Researcher: The surface our nanobody covers is one face of a helix and the loops near it, on a LexA family protein from Bacillales.

The target sequence is MTMYYNFRRPSRAERVMAQEEEILLIIKDYYSKKGYSPTVREIAKKSQVSSTSTVLRYLNRLQDKGKISWETKMPRTIKVNTNII

The starting nanobody is QVQLVESGGGSVQAGGSLRLSCAASGSTSSVYAVGWFRQAPGKEREGVAALYTLSESTYYANSVKGRFTVSLDNAKNTVYLQMNSLKPEDTALYYCAASDSVTGRLLDPRKYNYWGQGTQVTVSA

This is the structural model for those sequences.
């Protein structure tokens, strides 16, 4: 029997989850390559969201969840709070 | 290359619990999502529960919400599926899968490029 694959667009929650993970990955990879944290502008340039205001909203969400530590008015202070093996 | 090994499957009466483990080895720093999938005889493989590895955000199929919990132990490179209040309908071969890309569709098996061999879960009425 052929089953219809349930085609649906990702929900808003699913898109937010994916975007948060992408931003964390950008920050982690930047640290790995440069030895210091990216600026918000540098994150925006590397992400699918090109607006710094959008990136700021995601960074605030991630900080509220304890996934980053950040001094919002000081450049290059974003730190990811996960253990990477 | 990422190798995934599932364990913890078995037989249990309805209402019981099992905990599945998925141990990852190899290039695990490139793994951004881990998901549990299942396939019963004569049915398509379906997504059960998944998480992103950096944020640890989780996502569940409607059929298992409130009964199953997926979690990550980064120190052990191991993902768990805690299965409570098991039903005969949960009987299936359960697979662990990993993705090296970020996707908005965590329960889509086509988005995963590394797969374990599976562990059998059998739930008797």
């Amino acid at each position: 029997m052929t089953m219809y694959y349930n085609f649906r667009r990702p929900s808003r929650a699913e898109r937010v989850m994916a975007q948060e993970e992408e931003i964390l990955l950008i920050i982690k990879d930047y640290y790995s390559k440069k030895g210091y944290s990216p600026t918000v502008r540098e994150i925006a340039k590397k992400s699918q969201v090109s607006s710094t205001s959008t990136v700021l909203r995601y960074l605030n969400r991630l900080q509220d969840k304890g996934k980053i530590s950040w001094e919002t008015k000081m450049p290059r202070t974003i730190k990811v709070n996960t253990n990477i093996i | 290359q990422v190798q995934l090994v599932e364990s913890g499957g078995g037989s249990v009466q309805a209402g019981g619990s099992l905990r599945l483990s998925c141990a990852a080895s190899g290039s695990t720093s490139s793994v951004y999502a881990v998901g549990w999938f299942r396939q019963a005889p004569g049915k398509e493989r379906e997504g059960v529960a998944a998480l992103y590895t950096l944020s640890e955000s989780t996502y569940y199929a409607n059929s298992v919400k409130g009964r199953f919990t997926v979690s990550l132990d980064n120190a052990k490179n191991t993902v768990y599926l805690q299965m409570n209040s098991l039903k005969p309908e949960d009987t299936a071969l359960y697979y662990c899968a990993a993705s090296d890309s970020v996707t908005g569709r965590l329960l889509d098996p086509r988005k995963y490029n590394y797969w374990g061999q599976g562990t059998q879960v059998t739930v008797s009425a």

Modeller: Every structure and binding change here comes from computer prediction, with no laboratory measurement. Numbering is sequential along each chain, not by an antibody scheme. At the start, the binder's CDR2 lies across target M17, A18, E21, L24 and L25, with several hydrogen bonds to E21. CDR1 meets L25 and K28, while CDR3 touches A18, E21 and P10. Each variant is built on the best design so far, the incumbent, and compared with it.

Researcher: What's the likely effect of R105L, in the binder's CDR3?

Modeller: Likely a gain in binding, so it becomes the incumbent. Both side chains rest against target P10. Leucine may suit that nonpolar ring better, and it removes a positive charge near target R8. The gain comes despite binder T53 losing a hydrogen bond to E21 and V102 slipping off A18 and E21.

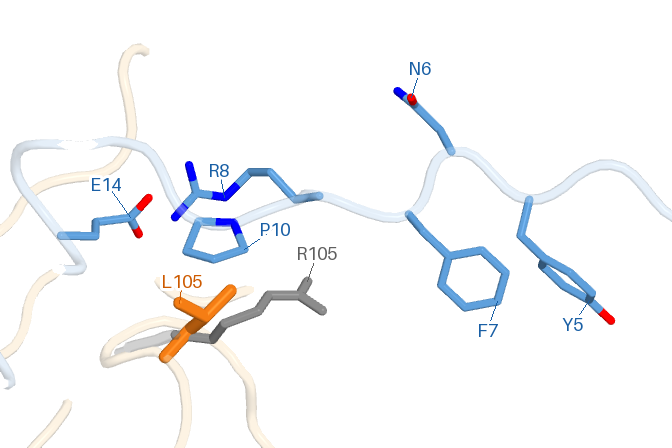
R105L near target F7, R8 and P10, with the old side chain gray, the new one orange and target residues blue. Only one of the repeated predictions is pictured each time, with dashes for its possible hydrogen bonds; only those that persist from model to model count as bonds in the text.

Researcher: What happens to binding when CDR2 carries Y52H and T53S?

Modeller: It probably deteriorates sharply, and the binder has no reliable placement. Binder Y52 covered target M17, A18 and E21, whereas T53 only grazed E21. Shrinking the aromatic ring is the more obvious suspect, but the two effects can't be separated.

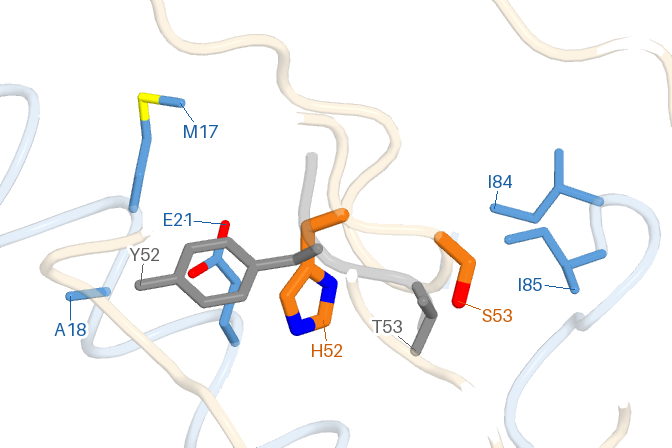
Y52H and T53S beside target M17, A18 and E21.

Researcher: Should L54I, S55D and S57G go into affinity maturation?

Modeller: No; together they are predicted to undermine binding badly, leaving the docking uncertain. Binder L54 lay against target E21, L24 and L25, S57 against M17, and S55 hydrogen-bonded to E21 and K67. Aspartate beside E21 could bring charge repulsion, though any of the three might contribute.

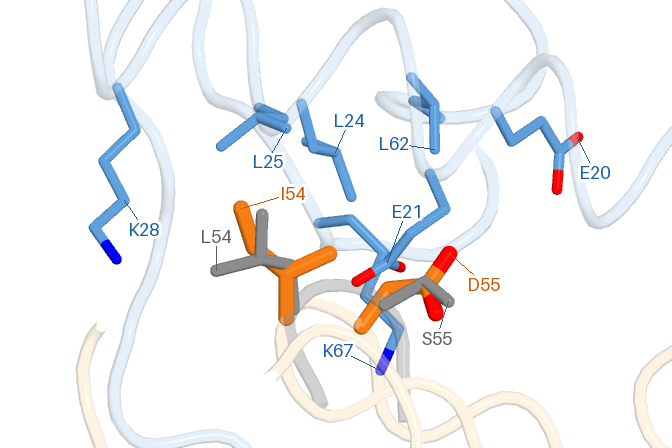
L54I and S55D laid onto the incumbent's pose, near target E21, L24, L25 and K67.

Researcher: Give a verdict on S55G, Y59R and L106W: tighter, looser or the same?

Modeller: Much looser, by prediction, with no trustworthy pose. Glycine removes the hydroxyl that binder S55 offered target E21. Arginine replaces a ring that covered E14 and M17, and tryptophan adds bulk where leucine just brushed M17. Each is a plausible cost.

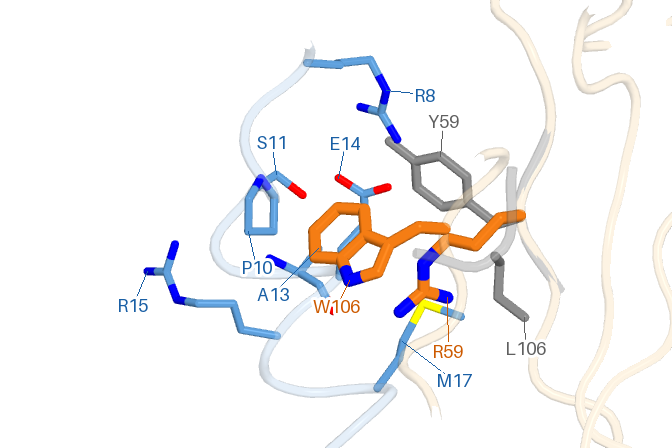
Y59R and L106W laid onto the incumbent's pose, near target R8, E14 and M17.

Researcher: Do S55N and V102I leave binding better or worse?

Modeller: Far worse in the prediction, which finds no convincing complex. Binder V102 was touching target E22, and isoleucine adds just one carbon. Asparagine can still form hydrogen bonds, but perhaps not with the geometry serine had at E21. Neither is tested alone.

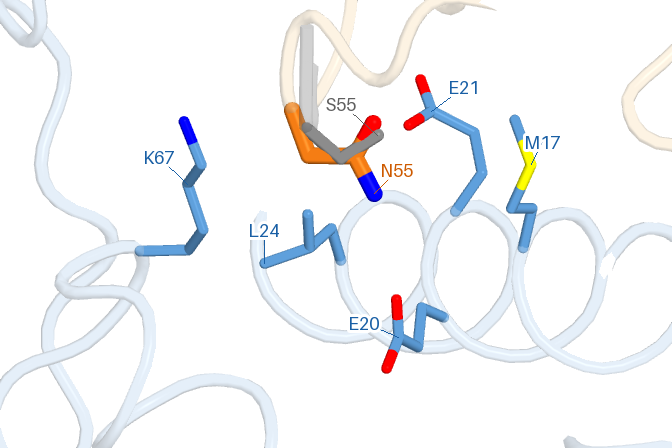
S55N laid onto the incumbent's pose, near target E21, L24 and K67.

Researcher: What's the likely effect of L54F, S57L and V102F?

Modeller: Likely a large loss, without a dependable binding position. All three enlarge side chains already touching the target helix: binder 54 at E21, L24 and L25, 57 at M17, and 102 at E22. There may be too little room for that much bulk.

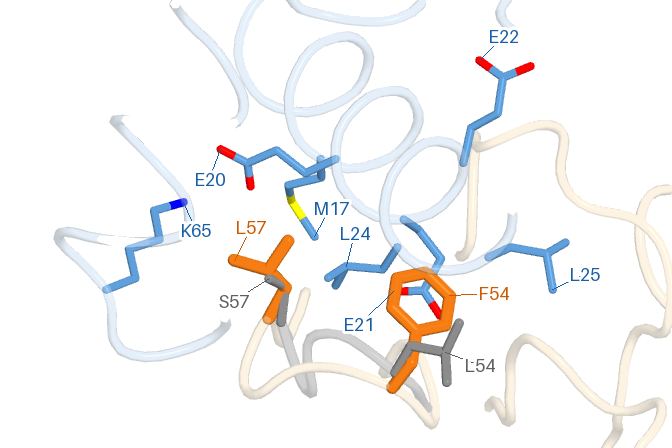
L54F and S57L laid onto the incumbent's pose, near target M17, E21, L24 and L25.

Researcher: What happens with L54I and G104S?

Modeller: Binding probably improves, and both are carried forward. Binder I54 keeps the backbone hydrogen bond to target E21 and the contacts with L24 and L25, trading its packing against E21 for K28. In CDR3, S104 reaches P10, where glycine had no consistent contact. Binder Y59 also gains a hydrogen bond to E14, V102 regains A18, and S55 settles against K67. The credit can't be divided, but isoleucine at 54 is evidently tolerated.

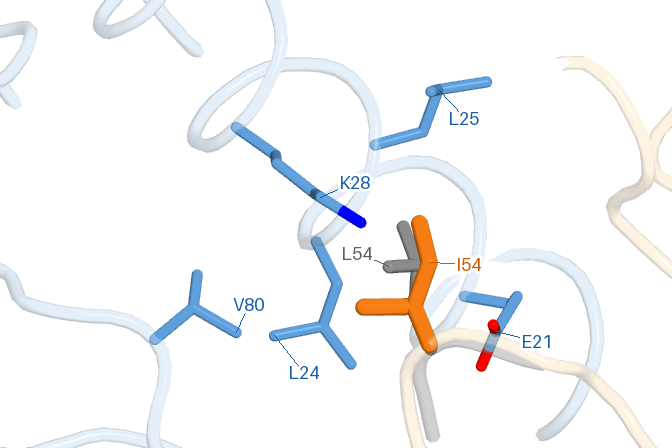
L54I beside target E21, L24, L25 and K28.

Researcher: Should Y59P go into the next round?

Modeller: No; it is expected to weaken binding. The binder's tyrosine hydrogen-bonded to target E14 and lay against E14 and M17, while proline makes no lasting contact. Elsewhere, binder I54 picks up E21 and S55 loses its packing against K67. Proline probably lacks the reach, and may also disturb the backbone.

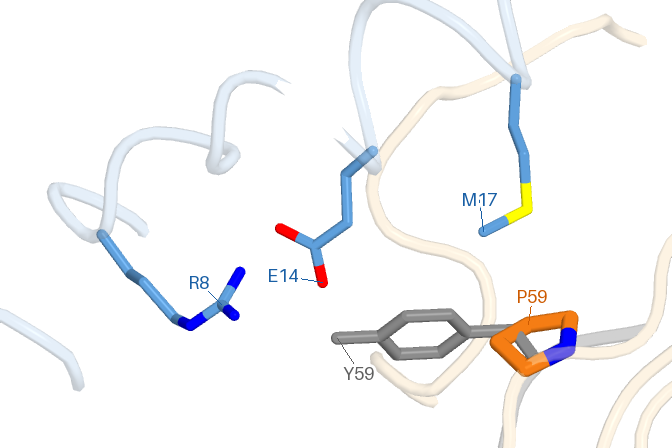
Y59P near target R8, E14 and M17.

Researcher: What's the verdict on Y32H, S99A and D108E?

Modeller: Tighter, as modelled, so this is the new incumbent. In CDR1, H32 touches target L25 as tyrosine did, and binder 99 has no regular contact before or after. The longer E108 reaches target F7, which binder L105 and K111 now meet too. I54 gains E21, while S55 packs less against K67. Gathering CDR3 around F7's aromatic ring may explain the gain, though no single substitution can claim it.

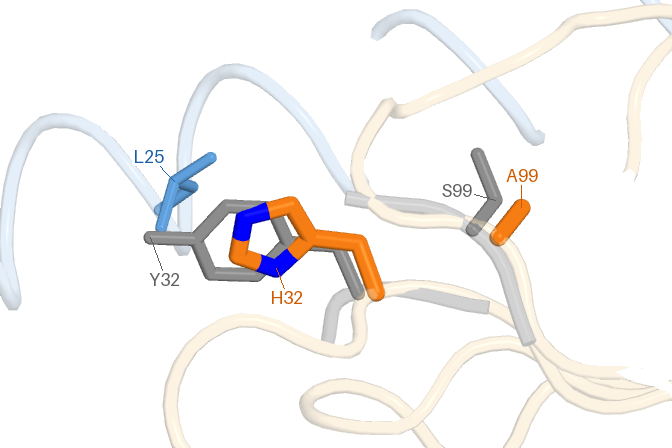
Y32H and S99A, with target L25.

Researcher: Is binding better or worse with Y59L?

Modeller: Neither; predicted binding is about equal, and tyrosine stays. Leucine still touches target E14 but gives up the hydrogen bond and the M17 contact. Those seem dispensable here, so the proline result may reflect losing contact altogether, or backbone strain.

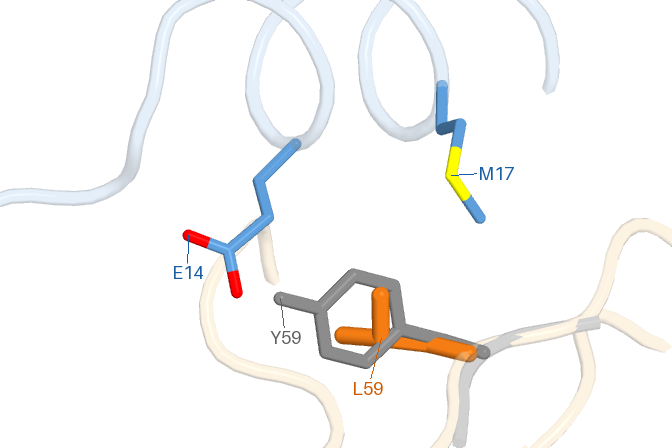
Y59L beside target E14 and M17.

Researcher: What's the likely effect of T53V and I54F?

Modeller: Likely a loss. Binder T53 has a backbone hydrogen bond to target E21 in the incumbent, but valine only skims that residue. F54 keeps all of isoleucine's partners: E21, L24, L25 and K28. The lost bond or the bulkier ring could be responsible.

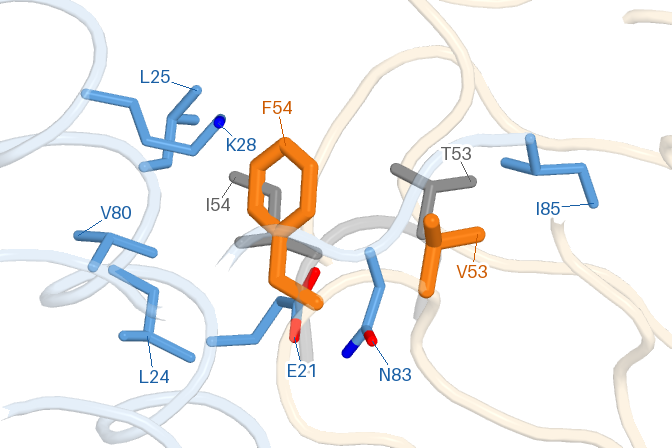
T53V and I54F near target E21, L24, L25 and K28.

Researcher: What happens with Y59F, S104T and L105F?

Modeller: Binding probably deteriorates. Binder F59 still covers target E14 and M17, without the hydrogen bond. T104 adds E14 and R15 to its P10 contact, and F105 keeps R8 and P10 but swaps F7 for R9. Binder E108 and K111 also leave F7. Since Y59L gave up the same hydrogen bond without evident cost, the loss of F7 looks the likelier explanation.

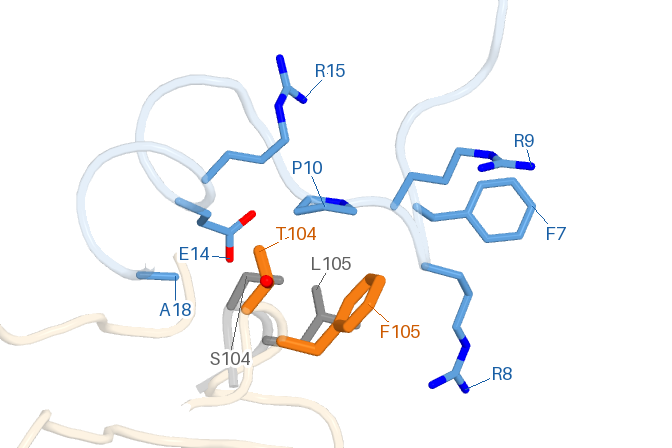
S104T and L105F near target F7, R8, R9, P10, E14 and R15.

Researcher: Should we take L105N and K111E forward?

Modeller: No; they are predicted to undermine binding. Binder N105 hydrogen-bonds to target R8, including its backbone, but abandons F7 and P10, and E111 loses lysine's contact with F7. Binder S104 and L107 pick up R15 and R8 respectively. The new contacts apparently don't repay the lost nonpolar packing, though the charge reversal may matter too.

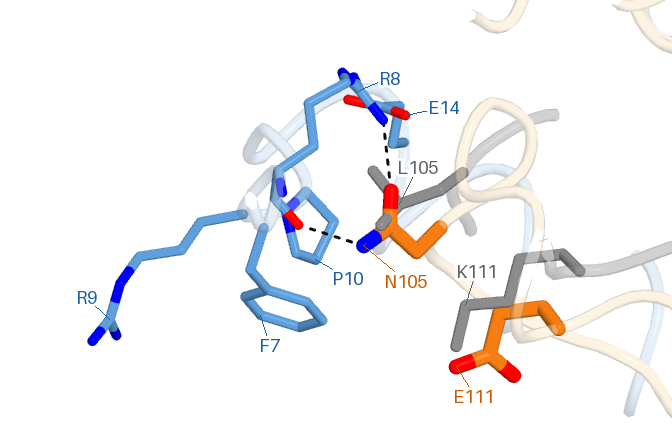
L105N and K111E near target F7, R8 and P10.

Researcher: Tighter, looser or the same with V102Y and L105I?

Modeller: Much looser, the prediction says. Binder V102 sat against target A18 and E21. Tyrosine keeps A18 and hydrogen-bonds to its backbone, but moves from E21 to E22. I105 holds R8 and P10 yet misses F7, and binder Y59 loses its bond to E14. A large ring at 102 might shift the binder, or isoleucine's branching might fit poorly.

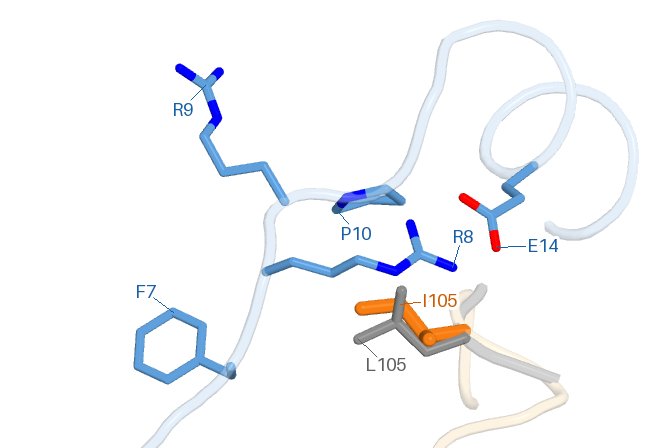
L105I near target F7, R8 and P10.

Researcher: Does Y52R leave binding better or worse?

Modeller: Far worse by prediction, with no credible docked arrangement. This substitution stands alone, so the effect belongs to binder position 52. Arginine might seem a good partner for target E21, but tyrosine's broad, flat ring across M17, A18 and E21 appears to matter more.

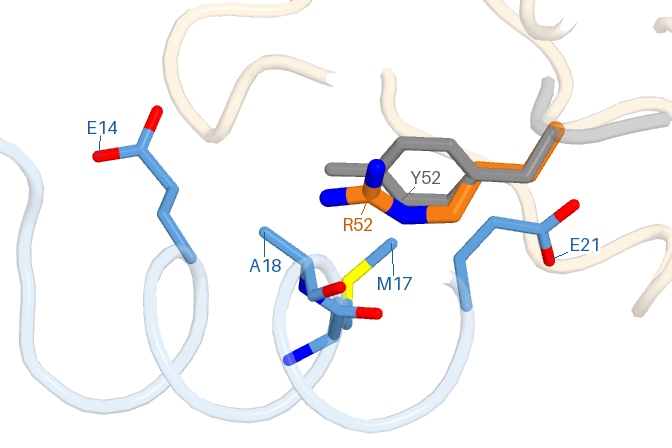
Y52R laid onto the incumbent's pose, near target E14, M17, A18 and E21.

Researcher: What's the likely effect of I54L?

Modeller: Likely no real change, and isoleucine stays. Leucine makes the same backbone hydrogen bond to target E21 and touches E21, L24, L25 and K28. Either aliphatic shape seems to fit. That hints that G104S mattered more in the earlier pair, although the binder has changed since.

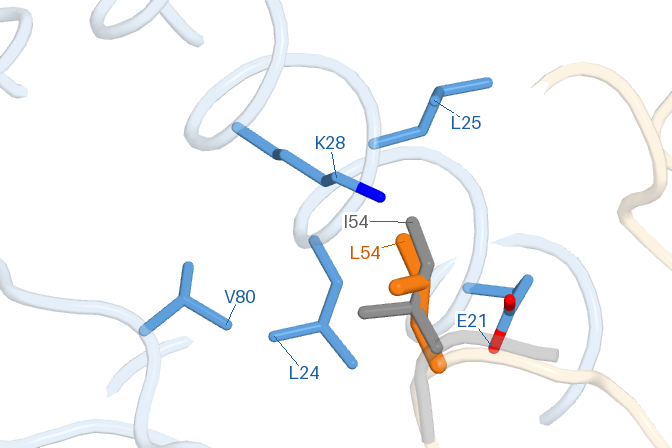
I54L beside target E21, L24, L25 and K28.

Researcher: What happens with Y52R, S55A and S104Q?

Modeller: Binding probably deteriorates greatly, and the placement is unreliable. Alanine removes the hydroxyl facing target E21, and glutamine lengthens the side chain at P10. But Y52R does comparable damage alone, so we learn little about those two.

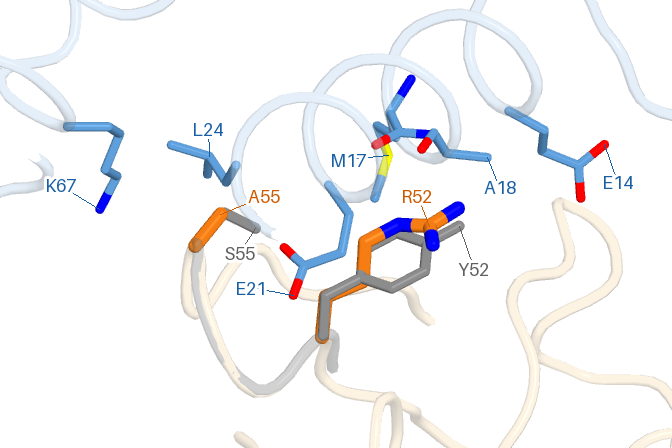
Y52R and S55A laid onto the incumbent's pose, near target M17, A18, E21 and K67.

Researcher: Should Y52F and S55H go into maturation?

Modeller: No; a severe loss is predicted, with no well-defined complex. Phenylalanine retains the ring that covered target M17, A18 and E21, dropping only the hydroxyl. Histidine puts a ring where a small serine bonded to E21 and K67. Crowding at binder 55 is plausible, but the tyrosine hydroxyl could count too.

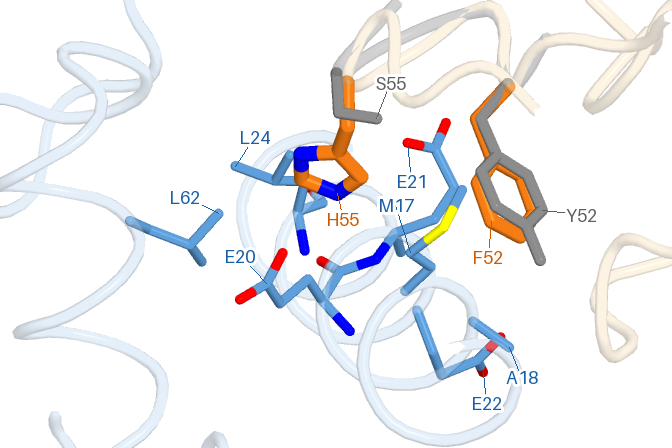
Y52F and S55H laid onto the incumbent's pose, near target M17, A18, E21 and L24.

Researcher: And the verdict on H32Y, S55T and S104L?

Modeller: Much looser, as computed. Binder Y32 still touches target L25. T55 keeps serine's hydrogen bonds and adds packing against E20, E21 and L24, while L104 adds A18 to P10. Binder S57 gains M17, and Y59 loses its bond to E14. These contacts don't explain so large a drop.

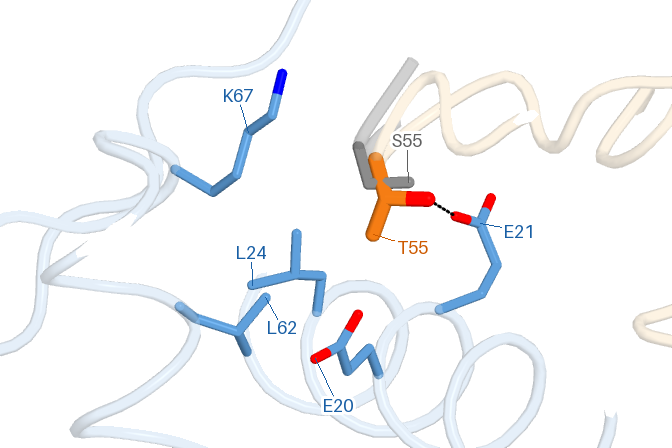
S55T near target E20, E21, L24 and K67.

Researcher: Which design comes out best overall?

Modeller: The incumbent carrying Y32H, L54I, S99A, G104S, R105L and D108E. It is predicted to bind far better than the start, with a confidently modelled interface.

Its sequence is QVQLVESGGGSVQAGGSLRLSCAASGSTSSVHAVGWFRQAPGKEREGVAALYTISESTYYANSVKGRFTVSLDNAKNTVYLQMNSLKPEDTALYYCAAADSVTSLLLEPRKYNYWGQGTQVTVSA

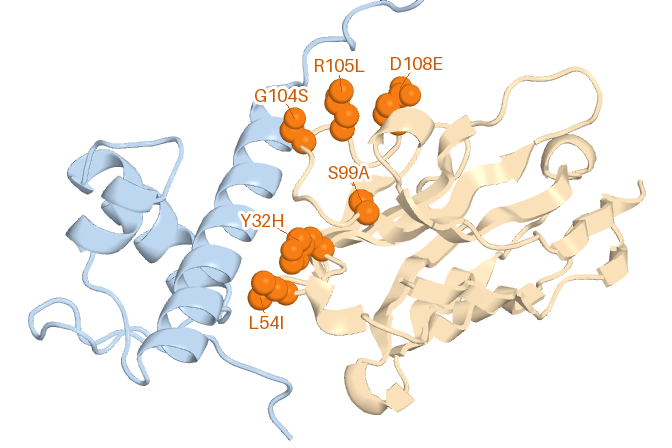
The whole final complex, with the target pale blue, the binder pale orange and side chains that differ from the start as orange spheres.

Researcher: So what does this target want from a binder?

Modeller: The predictions favor CDR2 gripping the helix around target E21. That means binder Y52 across M17, A18 and E21, backbone hydrogen bonds from 53 to 55, and isoleucine or leucine at 54 against L24, L25 and K28. Serine is favored at 55: every variant replacing it fares far worse, though always alongside other substitutions. Tyrosine or leucine serves at 59, against E14, and H32 covers L25.

In CDR3, they favor compact V102 at target A18 and E21, small S104 at P10, and L105 spanning F7, R8 and P10, with binder E108, R110 and K111 also meeting F7. They argue against arginine at 52 and proline at 59. Less certainly, since the substitutions come in groups, they discourage aromatic bulk at 54 or 102 and changes that pull CDR3 off F7, even in exchange for new hydrogen bonds.